Mutants of an antibody Fv against a YcgL domain

The target is YcgL domain-containing protein MAMP_02510, from Gammaproteobacteria.

Target sequence: MKTYIYKSLKKEELYLYITKKDDFSEVPQELYNSMGREPQFVMELELSPEKPLARENVVTVIKNLETQGFHVQMPPRPEKLGDFVNQKKQHLH

Starting Fv, numbered sequentially along each chain: VH: EVQLVQSGAEVKKPGASVKVSCKASGYTLENRRIHWVRQAPGQGLEWIGGIRPRFNAAFYRRKFQGRVTMTADTSTSTVYMELSSLRSEDTAVYYCARQLKMTLPFDYWGQGTLVTVSS VL: DVQVTQSPSSLSASVGDRVTITCRSSESIDSDFGFNYLSWYLHKPGKAPQLLIYEISNRASGVPDRFSGSGSGTDFTLTISSLQPEDFATYYCQQRFFISSTFGQGTKVEIK

The two are predicted to dock like this:
């Protein structure tokens, strides 16, 4: 499946996948607006179930593109520093 | 004029399957999603799932996963919903409905198809 | 799946009454995108459902201005400012997140 990937100008590491270059007609207006004035084109990619993606489940991405017409890759969420520190303290007990 | 015309009423026994058709006219089927909604006697509306006809890509409410199959035949401008392993609680009027855009609700509905499941 | 609960389940009213129906979602859709698509439908026996309100507060084409919608978060309201004879029906809210949908159980508005 040929896919076009854009990045948000407002939120780092937020990516939008669509099936037609520069065609955002299936993207909810609020989502489009949240990415800045115009999302920046990053790359064209051919998706297949046999070719894993680094951070996304490729099967899920293909299903989202086929069903809803877009896929959003959210920024990775770091663990809270407080939770991490608390876990280490518990281990040292 | 946009129309969704459904197949006629059906009577089925428990354990059987039913396949309801929804023929679209007045627009190109590939361009819009079709959803299926049912209403059992004395009950409210229940969303079953839908299909994006361009990709023949169906999506289902979790409750129906494994019992429902939705397909599209773009050459006849028709979508189908098949519900298997029927039970008495599947007795309902089944509606197909068009979704114009991802952000919009359902603008055109079929006339409904009564499916009766009885011993 | 999100659960959607309407209140009341039924009510009796007279022509000219102000009617308020509430819809509560079991959870707000957690999204960095700030969208939650809530709609209201009218349904009469033997007829297909009719869209009244979309995106919380927008009236569909041809819907009289006595119908209004409001709300945020998990709590939403449909108001009929002056009930008319044609408004006796069952009303449903629908919450959507992208392609997924959930209907409320319905509110039957009956003549008093």

All structures and binding effects here are computed estimates that await experimental confirmation.

1. Does VL F33→M weaken or strengthen the binder's predicted grip on the target? Result: It weakens it, so the starting design remains the template, the best design so far on which each mutant is built. VL F33, in CDR-L1, rests against hydrophobic target residues L14, L31 and M74. The mutant cannot be placed reliably, but flexible methionine may fill this patch less snugly.

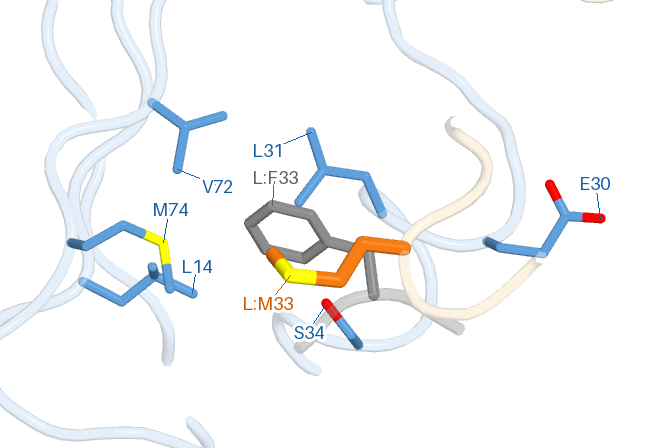
VL F33→M near target L14, L31 and M74, with the old side chain gray, the new one orange and target residues blue. The close-ups each come from a single predicted structure, whose polar contacts are dashed; the text goes by what most predictions agree on, which may be fewer bonds.

2. Following VL F98→P, how does the binder compare with the template? Result: It is predicted to bind comparably, and the template stays. In CDR-L3, phenylalanine lies against target P28, Q68 and F70, whereas proline only grazes the last two. VH F55 gains contact with target M1, while VH R52 loses its hydrogen bond to the target E66 backbone. The ring appears dispensable.

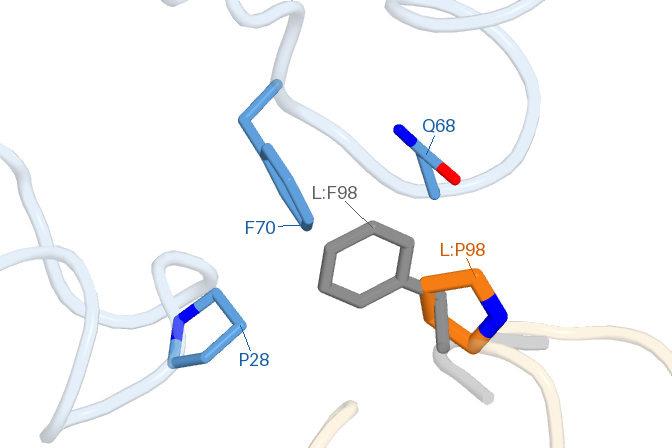
VL F98→P beside target P28, Q68 and F70.

3. Any binding penalty from VH F59→G together with VL D32→N? Result: Yes, a predicted penalty, and neither is kept. Glycine removes the CDR-H2 ring that covers target T67, and asparagine removes the CDR-L1 charge that forms a salt bridge with target R77. Either loss could matter, and there is no dependable model of the mutant complex.

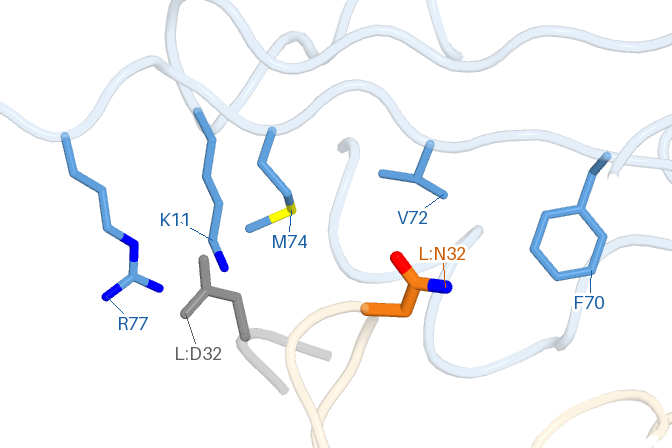
VL D32→N laid onto the template's pose, near target K11, M74 and R77.

4. Would VL F98→L be a step backward? Result: No, a predicted step forward, and this mutant becomes the template. Leucine keeps contact with target Q68 but gives up P28 and F70. Elsewhere, VL F33 gains a backbone-to-backbone hydrogen bond with target L31 and contact with S34, and VH F55 reaches target M1. VH R52 loses its bond to target E66, and VL F35 its packing against target E30. The smaller hydrophobic side chain may let neighboring CDR-L1 settle better.

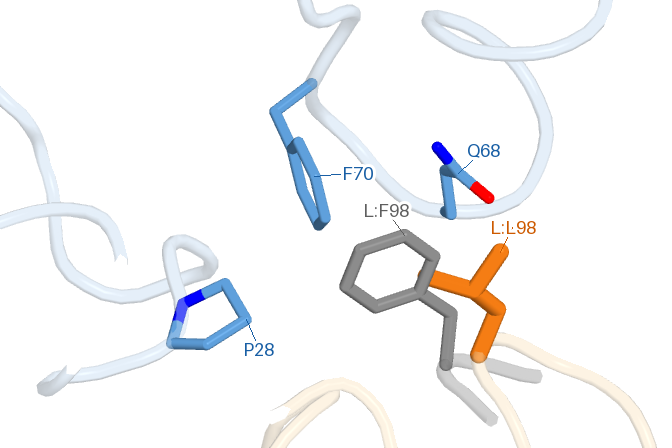
VL F98→L beside target P28, Q68 and F70.

5. Should VH R33→H be considered a gain-of-binding mutation? Result: No, it loses much of its predicted binding and is dropped. This CDR-H1 arginine forms a salt bridge with target E26 and hydrogen bonds to the backbone of target T67 and Q68. The mutant's placement is uncertain, but histidine, shorter and mostly uncharged, probably cannot do both jobs.

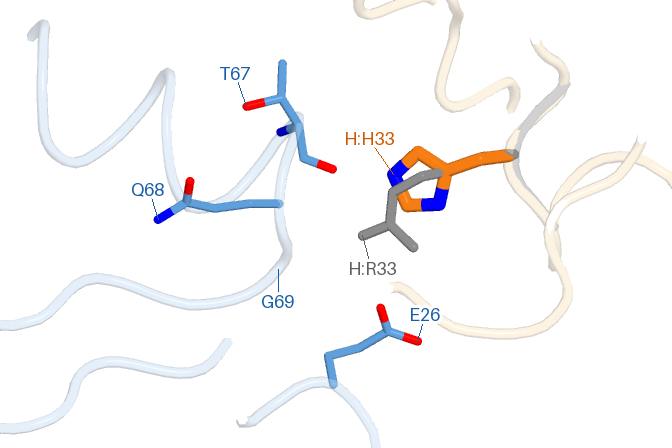
VH R33→H laid onto the template's pose, near target E26, T67 and Q68.

6. Does VL F33→H loosen or tighten the modelled grip? Result: It loosens it, so phenylalanine stays. Histidine retains contact with target M74 but loses L14, L31 and S34, along with the backbone hydrogen bond to L31. A polar ring seems a poor match for this largely hydrophobic patch.

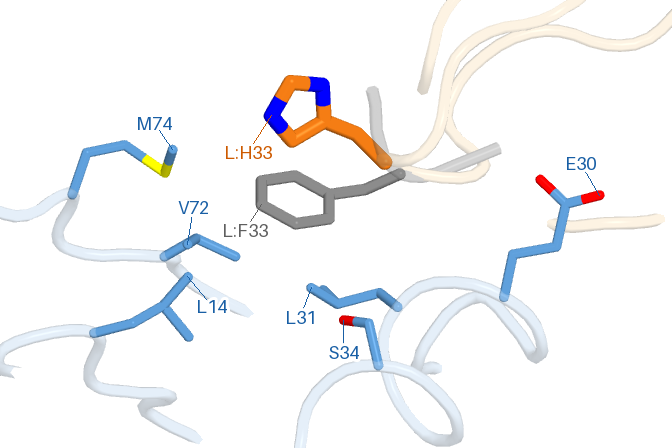
VL F33→H among target L14, L31, S34 and M74.

7. Following VL F33→L, how does binding compare with the template's? Result: It is computed to be comparable, and the template is unchanged. Leucine keeps target L31 and M74 and the backbone hydrogen bond, though not target L14 or S34. VH R52 regains its bond to target E66, and VL D32 forms a salt bridge with target K11. A branched hydrophobic side chain can apparently stand in for the ring.

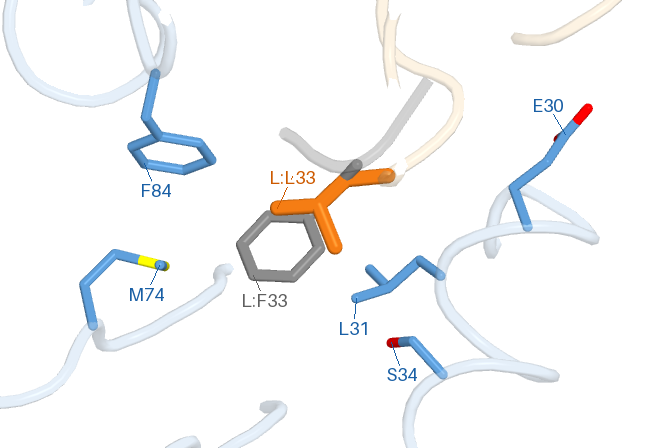
VL F33→L near target L31, S34 and M74, with the template laid onto the new pose.

8. Any binding penalty from VL N58→K with VL L98→P? Result: Yes, a computed penalty, and both are set aside. VL position 58, in CDR-L2, has no steady target contact either way. Proline trades leucine's packing against target Q68 for glancing contact with Q68 and F70. VL F33 loses its hydrogen bond to target L31 and contact with S34, although VH R52 gains a salt bridge with target E26. Proline is the likelier cause, given that it only matches phenylalanine in mutant 2.

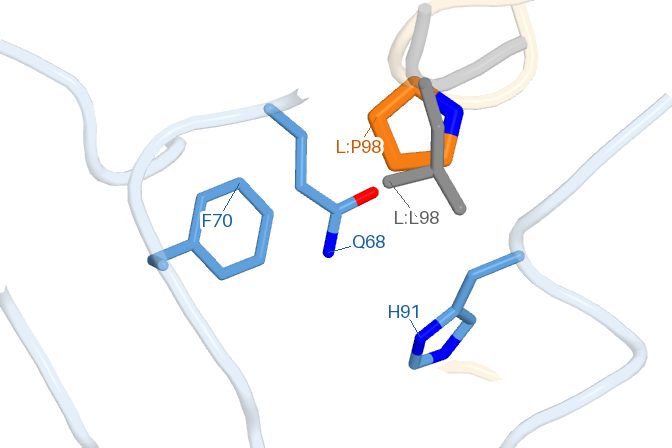
VL L98→P beside target Q68, F70 and H91.

9. Would VL Y37→F set this binder back? Result: No, predicted binding improves, and the mutation joins the template. With or without its hydroxyl, this CDR-L1 ring only brushes target P28, so its own contacts do not explain the gain. The effect may be indirect: VH R52 bonds to the target E66 backbone and VL L98 reaches target F70, while VH R33 loses its packing against target Q68.

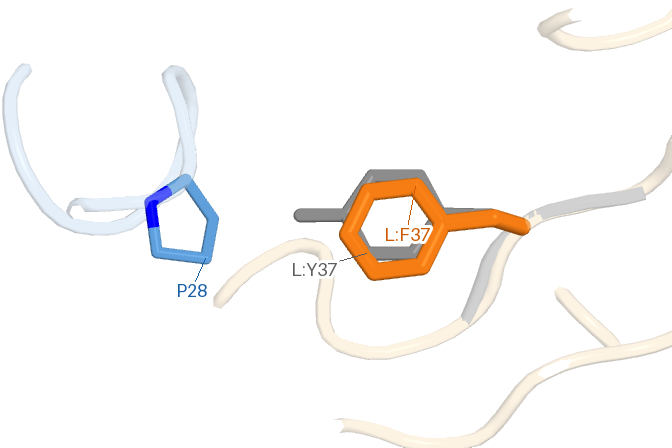
VL Y37→F beside target P28.

10. Does VH K101→G count as a gain-of-binding mutation? Result: No, predicted binding falls sharply, and lysine is retained. In CDR-H3, the lysine lies against target S25, and without it no reliable binding arrangement emerges. Glycine may loosen the loop, and it also removes a positive charge near target E26.

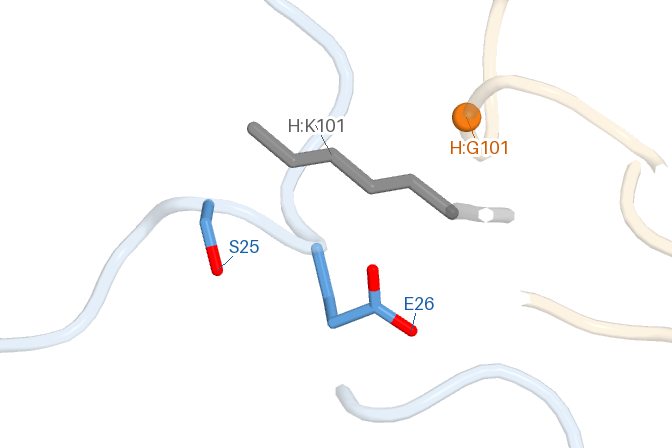
VH K101→G beside target S25 and E26.

11. Is the predicted grip weaker or stronger with VL F33→R? Result: Far weaker, and the template stands. The mutant has no trustworthy placement, but arginine would bring a charge to the site where phenylalanine meets target L14, L31 and M74. Burying it among those hydrophobic side chains is probably costly.

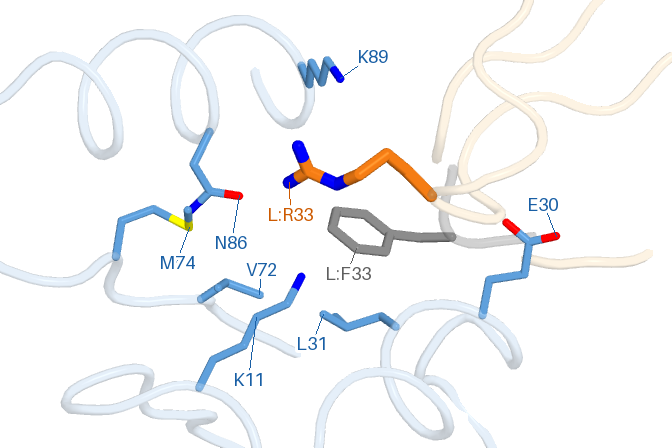
VL F33→R near target K11, E30, L31 and M74.

12. After VH T103→Q, how does the binder measure up to the template? Result: It is expected to bind worse, so threonine stays. This CDR-H3 residue's contact shifts from target P28 to Q29. Its neighbor VH M102 loses a backbone hydrogen bond to target E26 and contact with F70, and VH R52 loses its bond to target E66. The longer side chain may displace the loop, a cost that new contacts with target Q68 and T19 do not seem to repay.

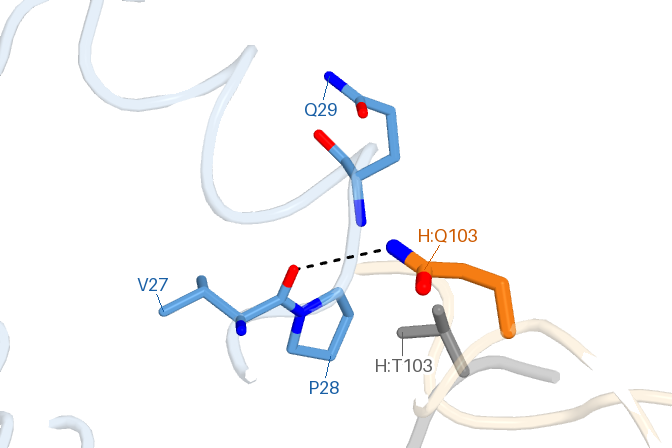
VH T103→Q near target V27, P28 and Q29, with the template laid onto the new pose.

13. Any binding penalty from VH R32→D with VH M102→A? Result: None; it's a large predicted bonus, and both enter the template. VH position 32, in CDR-H1, makes no lasting target contact before or after. In CDR-H3, alanine keeps target Q68 but loses methionine's contacts with target P28 and F70 and its backbone hydrogen bond to E26. VL F35 gains target V72, while VL L98 leaves target Q68. These contacts do not explain so large a gain. Reduced crowding or altered charge could contribute, but neither mutation can be credited alone.

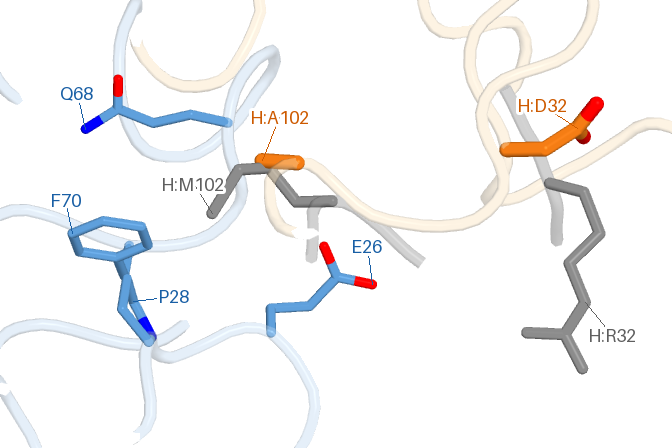
VH M102→A and VH R32→D, with target E26, P28, Q68 and F70.

14. Would VH F55→K be a step backward? Result: Yes, predicted binding worsens greatly, and the mutation is discarded. The CDR-H2 phenylalanine sits against target M1 and E66, whereas lysine merely skims E66. Despite the glutamate's negative charge, this spot seems to reward a broad nonpolar surface more than an opposite charge.

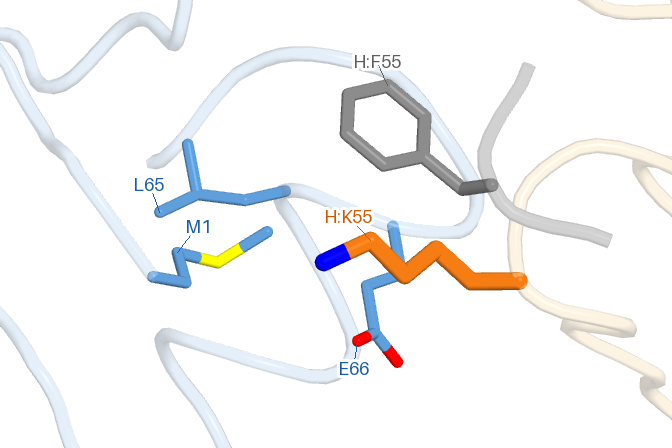
VH F55→K beside target M1, L65 and E66.

15. Should VH F59→W be considered a gain-of-binding mutation? Result: No, it is predicted to be neutral, and the template keeps phenylalanine. Both rings lean on target T67. The larger indole appears to fit, but it finds no new partner.

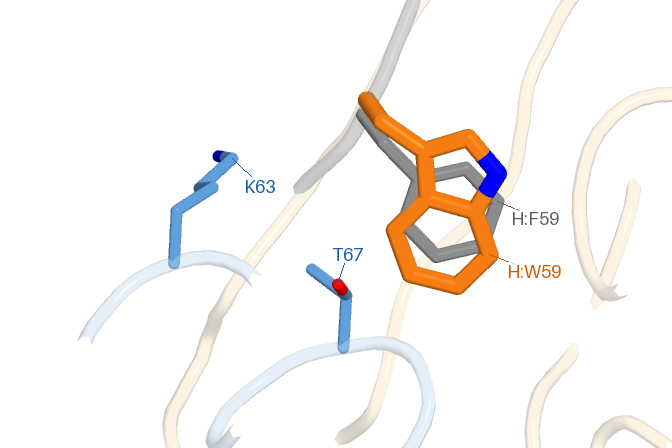
VH F59→W beside target K63 and T67.

16. Does pairing VH A57→N with VL L98→S weaken or strengthen the computed grip? Result: It weakens it severely, and neither is carried forward. The CDR-H2 alanine touches target E66, and the leucine touches target F70. Asparagine may crowd the first site and serine may be too small and polar for the second, but the mutant cannot be positioned with confidence and the two effects are not separated.

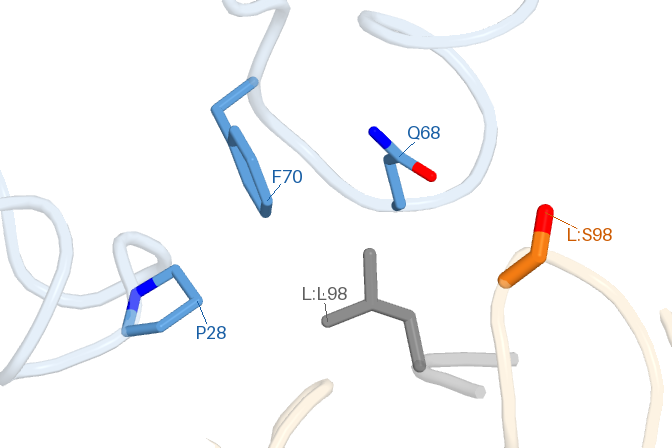
VL L98→S laid onto the template's pose, near target P28, Q68 and F70.

17. Following VH F55→L and VH L100→Y, how does the binder compare with the template? Result: It is predicted to bind worse, and the template holds. VH L55 keeps target E66 but loses M1. VH position 100, in CDR-H3, scarcely reaches target E26 with either side chain, although VH A102 gains a backbone hydrogen bond to that glutamate. A need for the ring at VH position 55 would agree with mutant 14, but tyrosine may share the blame.

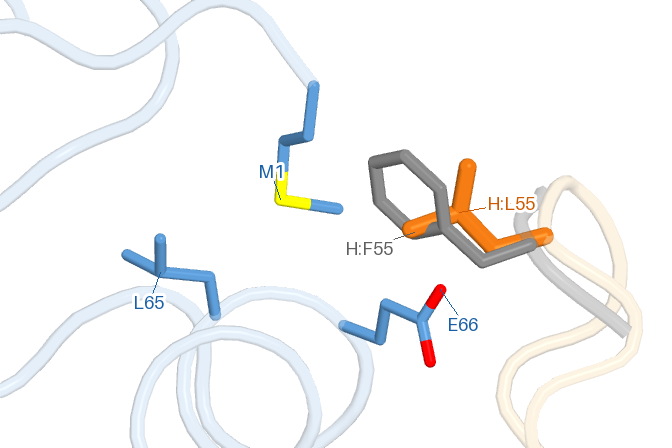
VH F55→L beside target M1, L65 and E66.

18. Any binding penalty from VH R52→T? Result: Yes, a modelled penalty, so arginine stays. From CDR-H2, arginine hydrogen-bonds to the backbone of target L65 and E66 and lies along T67. Threonine instead bonds to the backbone of target E66 and T67 and rests on E66. VH R33 loses its bond to target Q68, VL F35 leaves target V72, and VH R54 comes close to the like-charged target K20. These shifts plausibly outweigh new CDR-H3 hydrogen bonds to target S25 and E26.

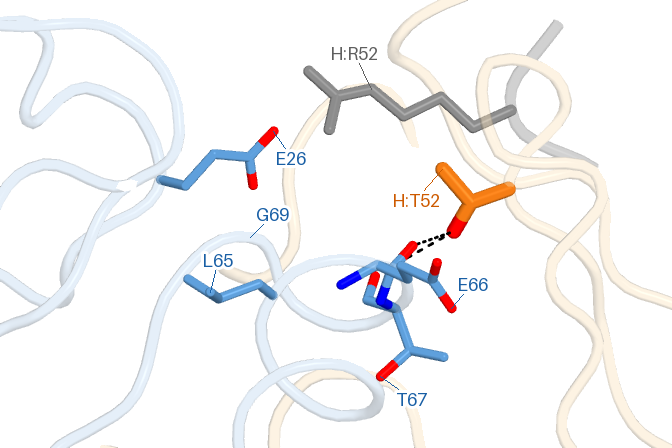
VH R52→T near target E26, L65, E66 and T67.

The best design overall is mutant 13, which carries VH R32→D, VH M102→A, VL Y37→F and VL F98→L. It is predicted to bind far better than the starting design, and its interface is modelled with confidence.

Final sequence: VH: EVQLVQSGAEVKKPGASVKVSCKASGYTLENDRIHWVRQAPGQGLEWIGGIRPRFNAAFYRRKFQGRVTMTADTSTSTVYMELSSLRSEDTAVYYCARQLKATLPFDYWGQGTLVTVSS VL: DVQVTQSPSSLSASVGDRVTITCRSSESIDSDFGFNFLSWYLHKPGKAPQLLIYEISNRASGVPDRFSGSGSGTDFTLTISSLQPEDFATYYCQQRFLISSTFGQGTKVEIK

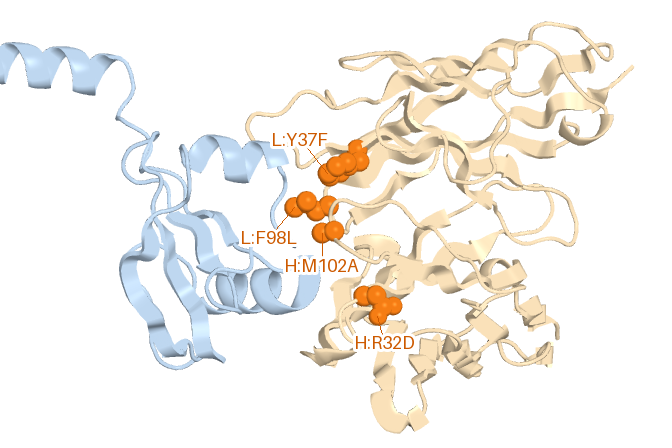
The whole final complex, with the target pale blue, the binder pale orange and side chains that differ from the start as orange spheres.

What does this target want from a binder? The predictions favor long, positively charged side chains facing its glutamate E26 and its accessible backbone. VH R33 links target E26 to the T67 and Q68 backbone, VH R52 bonds to the target L65 and E66 backbone, and VH K101 lies along target S25 and E26.

They also favor nonpolar packing around these anchors. VL position 33 takes phenylalanine or leucine against target L31 and M74, and VH position 55 does best with phenylalanine against target M1 and E66. VH position 59 accepts phenylalanine or tryptophan over target T67, and VL position 37 prefers phenylalanine to tyrosine. VL F35 and VL I99 add further packing, though neither is varied. Near target P28, Q68 and F70, modest side chains fare best: leucine at VL 98, threonine at VH 103 and alanine at VH 102, the last tested only alongside VH D32.

The predictions argue against methionine, histidine or arginine at VL 33, lysine at VH 55, glutamine at VH 103, and shortening any of the three basic anchors.